Biochemist: Which surface of the target, a DUF1330 domain-containing protein from Gammaproteobacteria, does this 80-residue minibinder cover?

The target is MNKKGYLLAELTITDPSVFYEDYMTKVKPILKKFEAKFLVATDSPEVIEGERVVPRVIFLEFSSVEKAREFYYSPEYEDIIDFRFKSSSAHLYILDGLPG

The starting binder is SNVVGMFNFKSSASKERFKFYLRKARALLDGNASAEALMALVRELYVALDNAIAAGDEEEDKGHRYLYRKVVSEIARKLQ

Modelled complex:
Amino acid sequence: MNKKGYLLAELTITDPSVFYEDYMTKVKPILKKFEAKFLVATDSPEVIEGERVVPRVIFLEFSSVEKAREFYYSPEYEDIIDFRFKSSSAHLYILDGLPG
Amino acid sequence: SNVVGMFNFKSSASKERFKFYLRKARALLDGNASAEALMALVRELYVALDNAIAAGDEEEDKGHRYLYRKVVSEIARKLQ
Repeated sequence: MNKKGYLLAELTITDPSVFYEDYMTKVKPILKKFEAKFLVATDSPEVIEGERVVPRVIFLEFSSVEKAREFYYSPEYEDIIDFRFKSSSAHLYILDGLPG
Repeated sequence: SNVVGMFNFKSSASKERFKFYLRKARALLDGNASAEALMALVRELYVALDNAIAAGDEEEDKGHRYLYRKVVSEIARKLQ
């Protein structure tokens, strides 16, 4: 069974110092523990249709949707999530991948 | 103990918003609600704390973060 799970984040960064220096430095090792792979990490998504502008898009792959949930709700992530809350406004989605 | 008293809310509106989510969180946690019901509350709490941050309402921010942590901790327990 090789059904992947995904996390898609649309972020507006309101305090870049806290976001990149505090949050990103702490979340990366946690993402590695949960074996997350960055499929996309861009500060300049190209808008093709619509008027909504999203400054930063992150797209992660996990071995399953259950693993993505385990990451998000983990004690490790909870301990550092406040750095993201204080430094950005976000829409986050956990997505069940299609089979094969 | 008196969770409302842990915070010095700026206004009665801020205090009432916190009390609303406190009652909701207690109902779900005491009632052993499903992970799905708790996840729905996490979405509401994020919006409330994000709004408090944007408004510069530090005490309401802290209050909603306190509830957020309690609810997330229970979700984590249910997913294990």

Structural biologist: A mostly helical patch. Binder helices 2 and 3 cover the target's aromatic Tyr72, Tyr73 and Phe85, its charged Glu78, Asp82 and Lys86, and a strand at Ser89 and Ala90. All structures and binding effects here are computed, not measured.

Biochemist: With the start as the incumbent, how would you categorise swapping binder Tyr46 to Glu and Leu49 to Ala?

Structural biologist: Strongly affinity-reducing, by prediction. Both original residues lie against target Phe85, and Tyr46 hydrogen-bonds to the target's Ala90 backbone. The candidate has no reliable placement, perhaps because that ring loses cover.

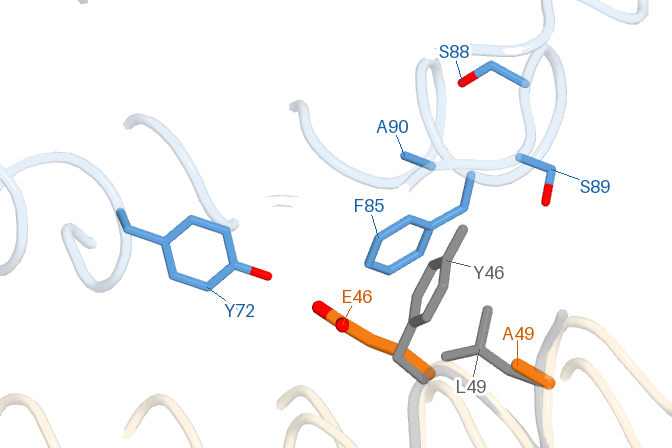
Tyr46 to Glu and Leu49 to Ala are overlaid near target Phe85 and Ala90, with old side chains gray, new ones orange and target residues blue. Each close-up shows one of several predicted models, with close polar atoms joined by dashes; some don't hold up in repeat predictions, and the text doesn't count them.

Biochemist: Which ranks higher, Asp61 to Val with Ala76 to Met, or the incumbent?

Structural biologist: The incumbent is predicted to bind far more strongly. Valine cannot keep Asp61's salt bridge to target Lys86, and methionine might crowd target Tyr73, which Ala76 grazes. The new arrangement is uncertain.

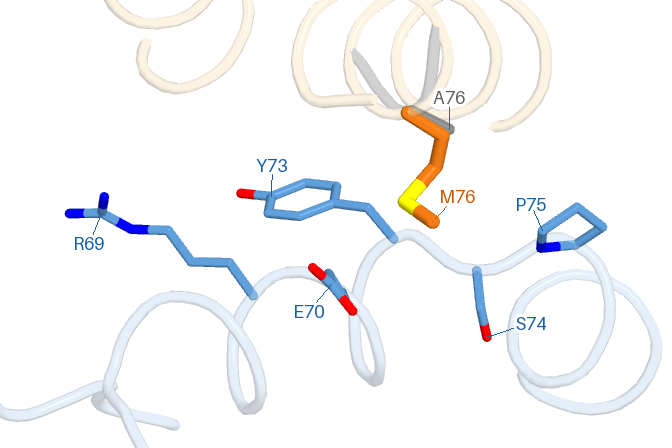
Ala76 to Met is overlaid near target Tyr73.

Biochemist: Would Arg65 to Trp with Tyr68 to Met be stronger or weaker?

Structural biologist: Much weaker in the prediction, with no trustworthy pose. The swaps remove Arg65's salt bridge to target Asp82 and Tyr68's hydrogen bond to target Tyr72; either could matter.

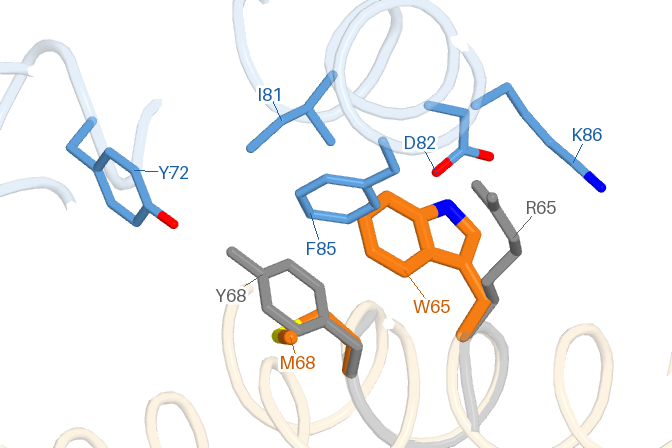
Arg65 to Trp and Tyr68 to Met are overlaid near target Tyr72, Asp82 and Phe85.

Biochemist: How does Tyr46 to Arg with Asp50 to Arg bind?

Structural biologist: Far more weakly, as modelled, and without a settled position. The original pair hydrogen-bonds to target Ala90 and Ser89, an uncharged stretch that may not suit two long cations.

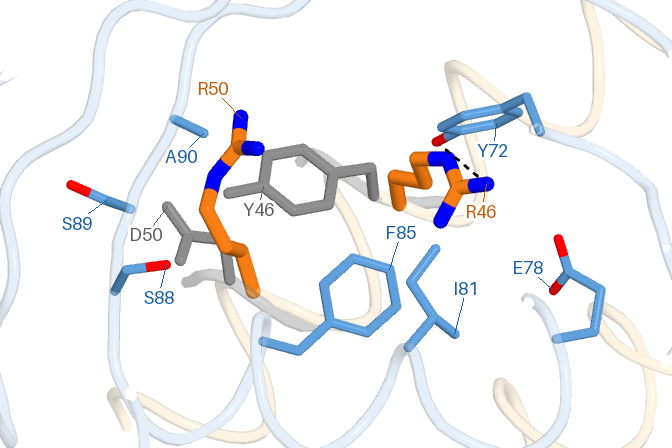
Tyr46 to Arg and Asp50 to Arg appear with target Phe85, Ser89 and Ala90.

Biochemist: Is Met39 to Arg with Leu79 to Phe a gain, a loss or neutral?

Structural biologist: A large predicted loss. Met39 and Leu79 both rest against target Tyr73. Charge or bulk could spoil that hydrophobic fit, though the candidate's geometry is unresolved.

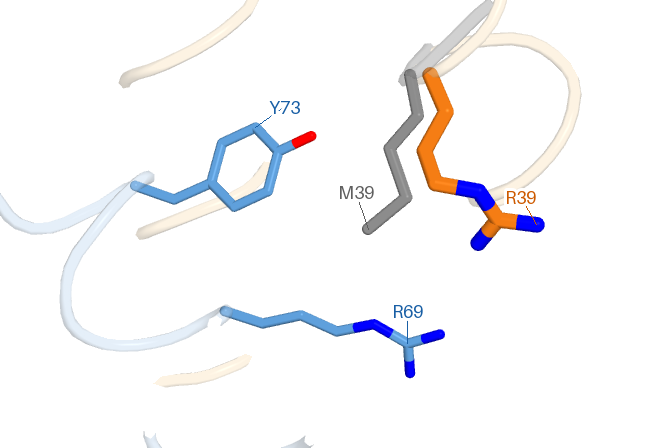
Met39 to Arg is overlaid near target Arg69 and Tyr73.

Biochemist: What category fits Asp50 to Ser with Arg65 to Glu?

Structural biologist: Affinity-reducing, as computed. The binder sits differently: position 50 trades target Ser89 for Phe38, and position 65 bridges to target Lys28 instead of Asp82. Repulsion between the new glutamate and that aspartate plausibly encourages the move.

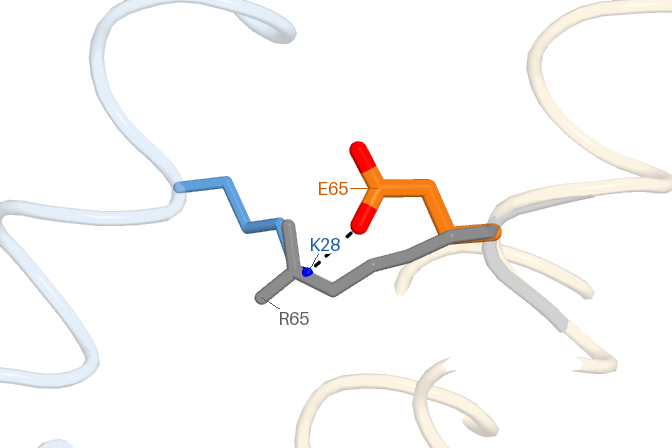
Arg65 to Glu appears by target Lys28, with the old binder overlaid on the new pose.

Biochemist: Rank Tyr46 to Arg with Val72 to Thr against the incumbent.

Structural biologist: The incumbent has much higher predicted affinity. Tyr46 meets target Phe85, while Val72 nestles against target Tyr73 and Glu78. Both spots become more polar, possibly explaining why no convincing complex emerges.

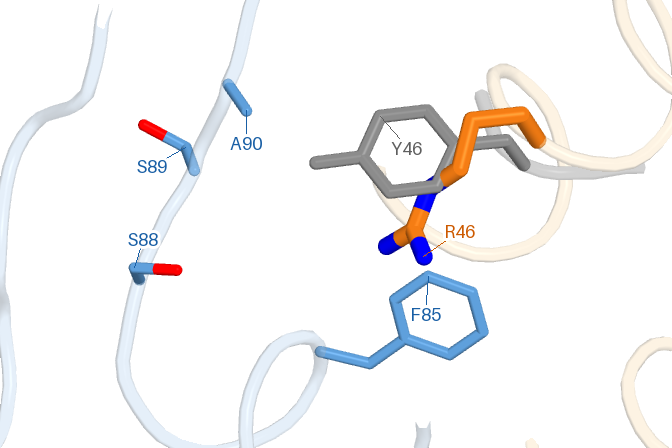
Tyr46 to Arg appears with target Phe85 and Ala90.

Biochemist: Stronger or weaker with Ile53 to Val and Val72 to Asn?

Structural biologist: Much weaker is the expectation, with the placement unclear. Valine shortens a side chain touching target Phe85, and asparagine puts an amide where hydrocarbon meets target Tyr73. Their effects cannot be separated.

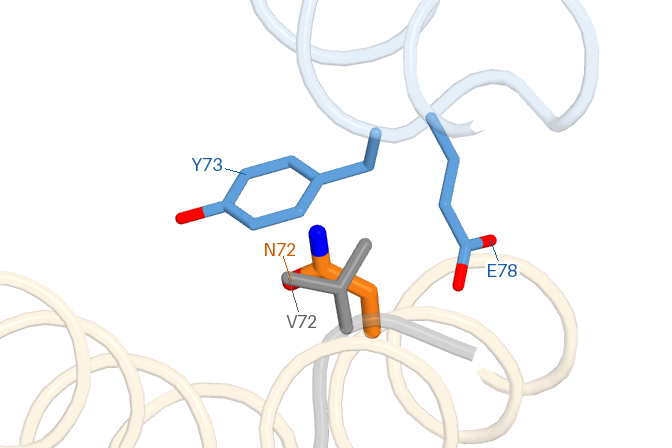
Val72 to Asn appears with target Tyr73 and Glu78.

Biochemist: Describe binding with Val72 to Arg and Leu79 to Val.

Structural biologist: It is predicted to be weaker. Both original residues contact target Tyr73. Arginine might reach target Glu78, but no dependable structure supports that pairing.

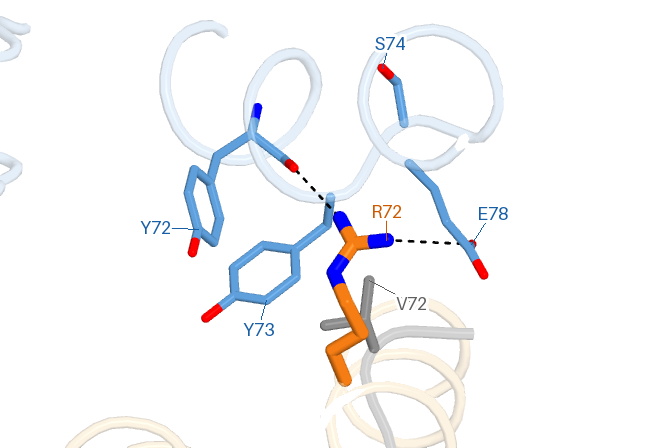
Val72 to Arg appears with target Tyr73 and Glu78.

Biochemist: What label goes on Asp50 to Met with Asp61 to Tyr?

Structural biologist: A large predicted gain, making this the incumbent. Met50 exchanges a hydrogen bond to target Ser89 for packing against Ser89 and Phe85. Tyr61 gives up the salt bridge to target Lys86, but lies along it and hydrogen-bonds to target Asp82. Binder Glu58 takes over that bridge, while binder Arg65 leaves the lysine's like charge, although binder Arg69 loses its bridge to target Asp82. Better burial and charge arrangement may both contribute.

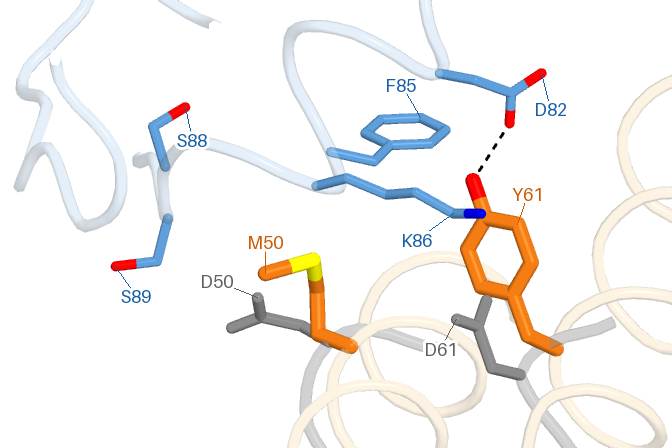
Asp50 to Met and Asp61 to Tyr appear with target Asp82, Phe85, Lys86 and Ser89.

Biochemist: On that background, categorise Tyr46 to Met with Leu79 to Phe.

Structural biologist: Sharply affinity-reducing, by prediction. Met46 still touches target Phe85 but lacks the hydrogen bond to target Ala90. Phe79 keeps leucine's partners, target Arg69 and Tyr73. The missing bond or the added bulk could be responsible.

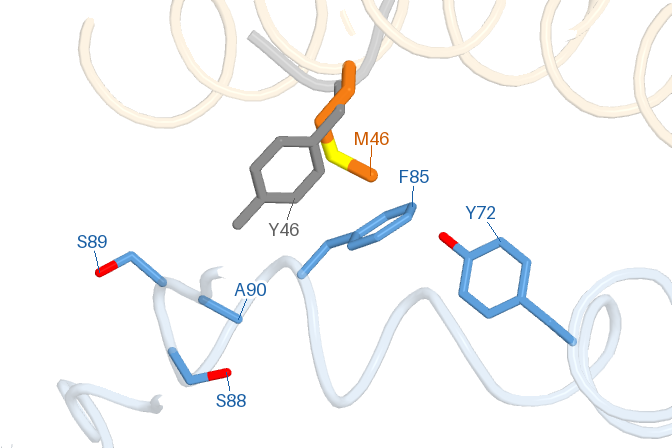
Tyr46 to Met appears with target Phe85 and Ala90.

Biochemist: Which binds better, Glu58 to Asp with Arg69 to Glu, or the incumbent?

Structural biologist: The incumbent, by a wide computed margin; the candidate cannot be placed reliably. The shorter Asp58 may miss target Lys86, and binder position 69, previously just brushing target Glu78, now shares its charge.

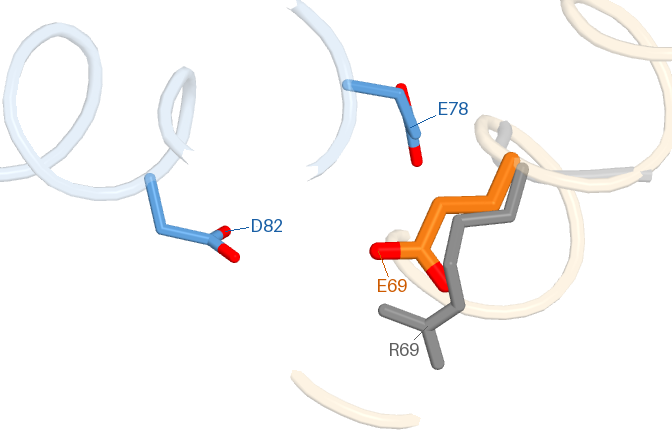
Binder Arg69 to Glu is overlaid near target Glu78 and Asp82.

Biochemist: Would Tyr46 to Glu with Ala76 to Arg be stronger or weaker?

Structural biologist: Neither; predicted binding is comparable, so the incumbent stays. Glu46 loses the bond to target Ala90 and scarcely reaches target Phe85, which binder Arg65 also leaves. Where alanine simply touches target Tyr73, Arg76 hydrogen-bonds to its backbone and meets target Pro75, possibly compensating.

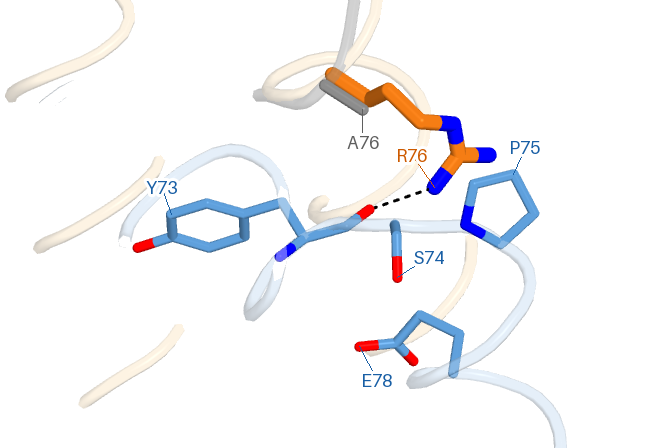
Ala76 to Arg appears with target Tyr73 and Pro75.

Biochemist: How does Tyr68 to Arg with Arg69 to Lys bind?

Structural biologist: More tightly, as modelled, and it becomes the incumbent. Arg68 preserves tyrosine's hydrogen bond to target Tyr72 and contact with target Phe85, adding a salt bridge to target Glu78. Lys69 also settles against that glutamate. Closer charge pairing is a likely reason.

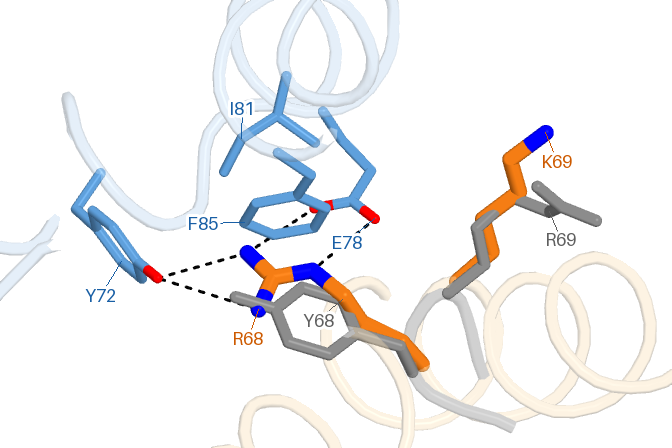
Tyr68 to Arg and Arg69 to Lys appear with target Tyr72, Glu78 and Phe85.

Biochemist: Gain, loss or neutral for Glu58 to Tyr with Arg68 to Tyr?

Structural biologist: A heavy predicted loss, with no credible pose. Neither tyrosine can form a salt bridge, so losing those to target Lys86 and Glu78 probably hurts.

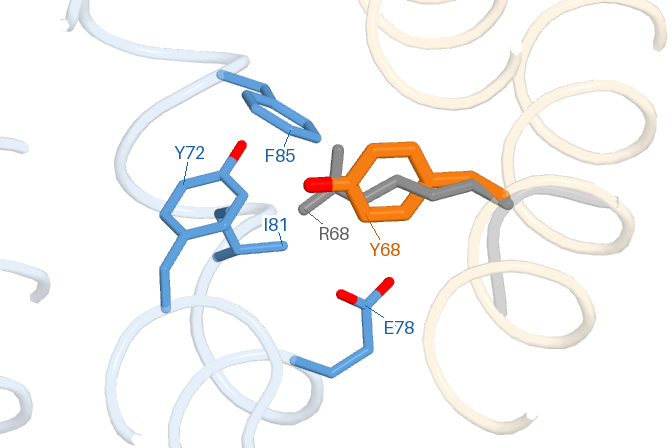
Arg68 to Tyr is overlaid near target Tyr72 and Glu78.

Biochemist: How would you classify Tyr61 to Glu with Arg68 to Leu?

Structural biologist: Strongly affinity-reducing, as computed. The geometry is doubtful, but glutamate could repel target Asp82, Tyr61's partner, and leucine cannot reproduce arginine's polar bonds to target Tyr72 and Glu78.

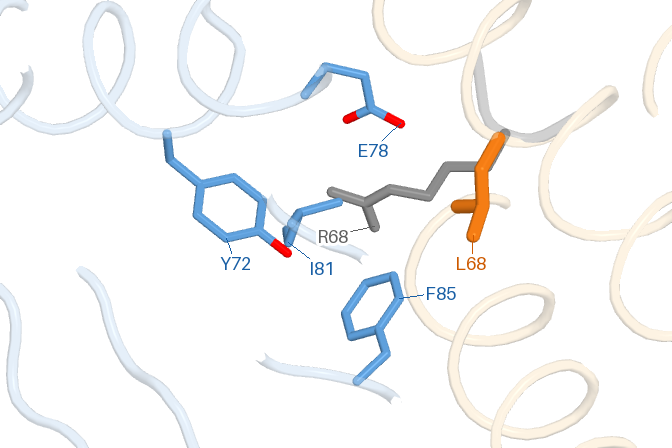
Arg68 to Leu is overlaid near target Tyr72, Glu78 and Phe85.

Biochemist: Where does Met39 to Tyr with Tyr46 to Arg rank?

Structural biologist: Far below the incumbent in predicted affinity. The positions still touch target Tyr73 and Phe85, respectively, but the bond to target Ala90 disappears. Binder Leu49 and Ile53 leave Phe85, and binder Glu58 loses target Lys86. New salt bridges to target Asp79 and Asp82 apparently cannot compensate.

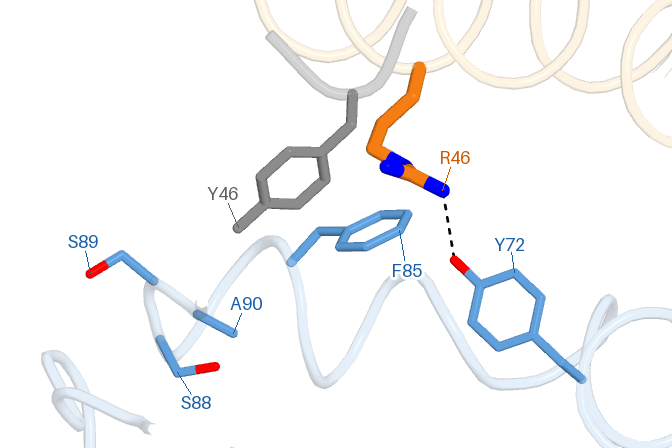
Tyr46 to Arg appears with target Phe85 and Ala90.

Biochemist: Is Arg68 to Tyr with Val72 to Glu stronger or weaker?

Structural biologist: Much weaker, by prediction, with no clear docking position. The salt bridge to target Glu78 goes, and an acid replaces the valine beside that glutamate, plausibly turning attraction into repulsion.

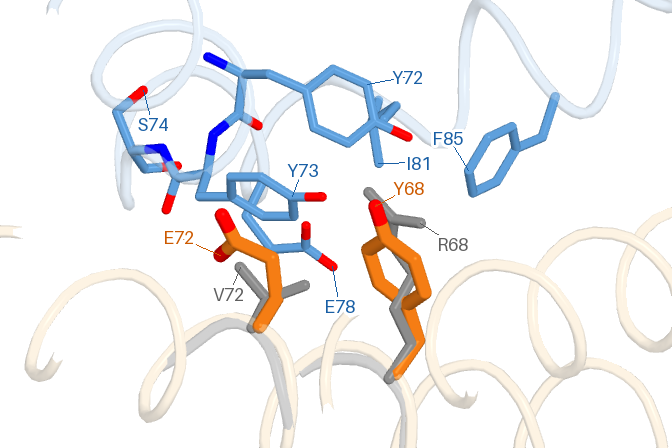
Arg68 to Tyr and Val72 to Glu are overlaid near target Tyr73 and Glu78.

Biochemist: Describe binding with Tyr61 to Phe and Leu79 to Val.

Structural biologist: It is expected to be weaker than the incumbent's. Phe61 retains the packing but cannot hydrogen-bond to target Asp82. Val79 loses target Arg69 and Tyr73, only skimming target Glu70. Either change may outweigh binder Met50's added contact with target Ser89.

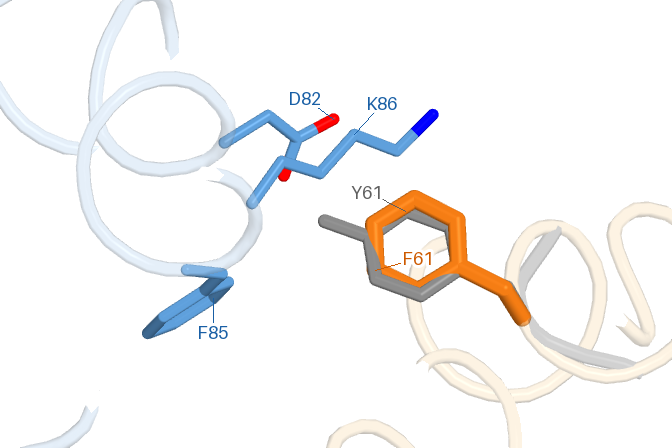
Tyr61 to Phe appears with target Asp82, Phe85 and Lys86.

Biochemist: Which candidate is best overall?

Structural biologist: The one carrying Asp50 to Met, Asp61 to Tyr, Tyr68 to Arg and Arg69 to Lys. It has a confidently modelled interface and far better predicted binding than the start.

Its sequence is SNVVGMFNFKSSASKERFKFYLRKARALLDGNASAEALMALVRELYVALMNAIAAGDEEEYKGHRYLRKKVVSEIARKLQ

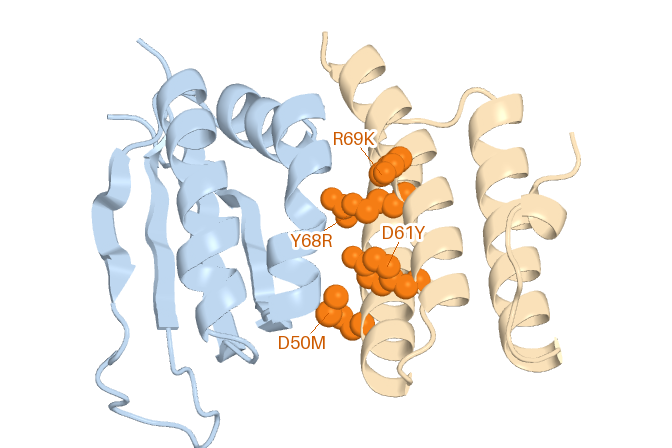
The whole complex shows the target in pale blue and the binder in pale orange, with side chains changed from the start as orange spheres.

Biochemist: So what does this target want from a binder?

Structural biologist: The predictions favor hydrophobic cover for two rings: binder Met39, Val72, Ile75 and Leu79 around target Tyr73, and binder Tyr46, Leu49, Met50 and Ile53 around target Phe85. Tyrosines at binder positions 46 and 61 combine packing with hydrogen bonds to target Ala90 and Asp82. They also favor matched charges: binder Arg65, Arg68 and Lys69 facing the target's Glu78 and Asp82 patch, and binder Glu58 facing target Lys86.

Because the swaps come in pairs, individual preferences remain inferences. Still, the predictions argue against acids facing the acidic patch, against smaller or more polar side chains in the hydrophobic cover, and against replacing binder Tyr46, which breaks even only in the candidate that also carries Arg76.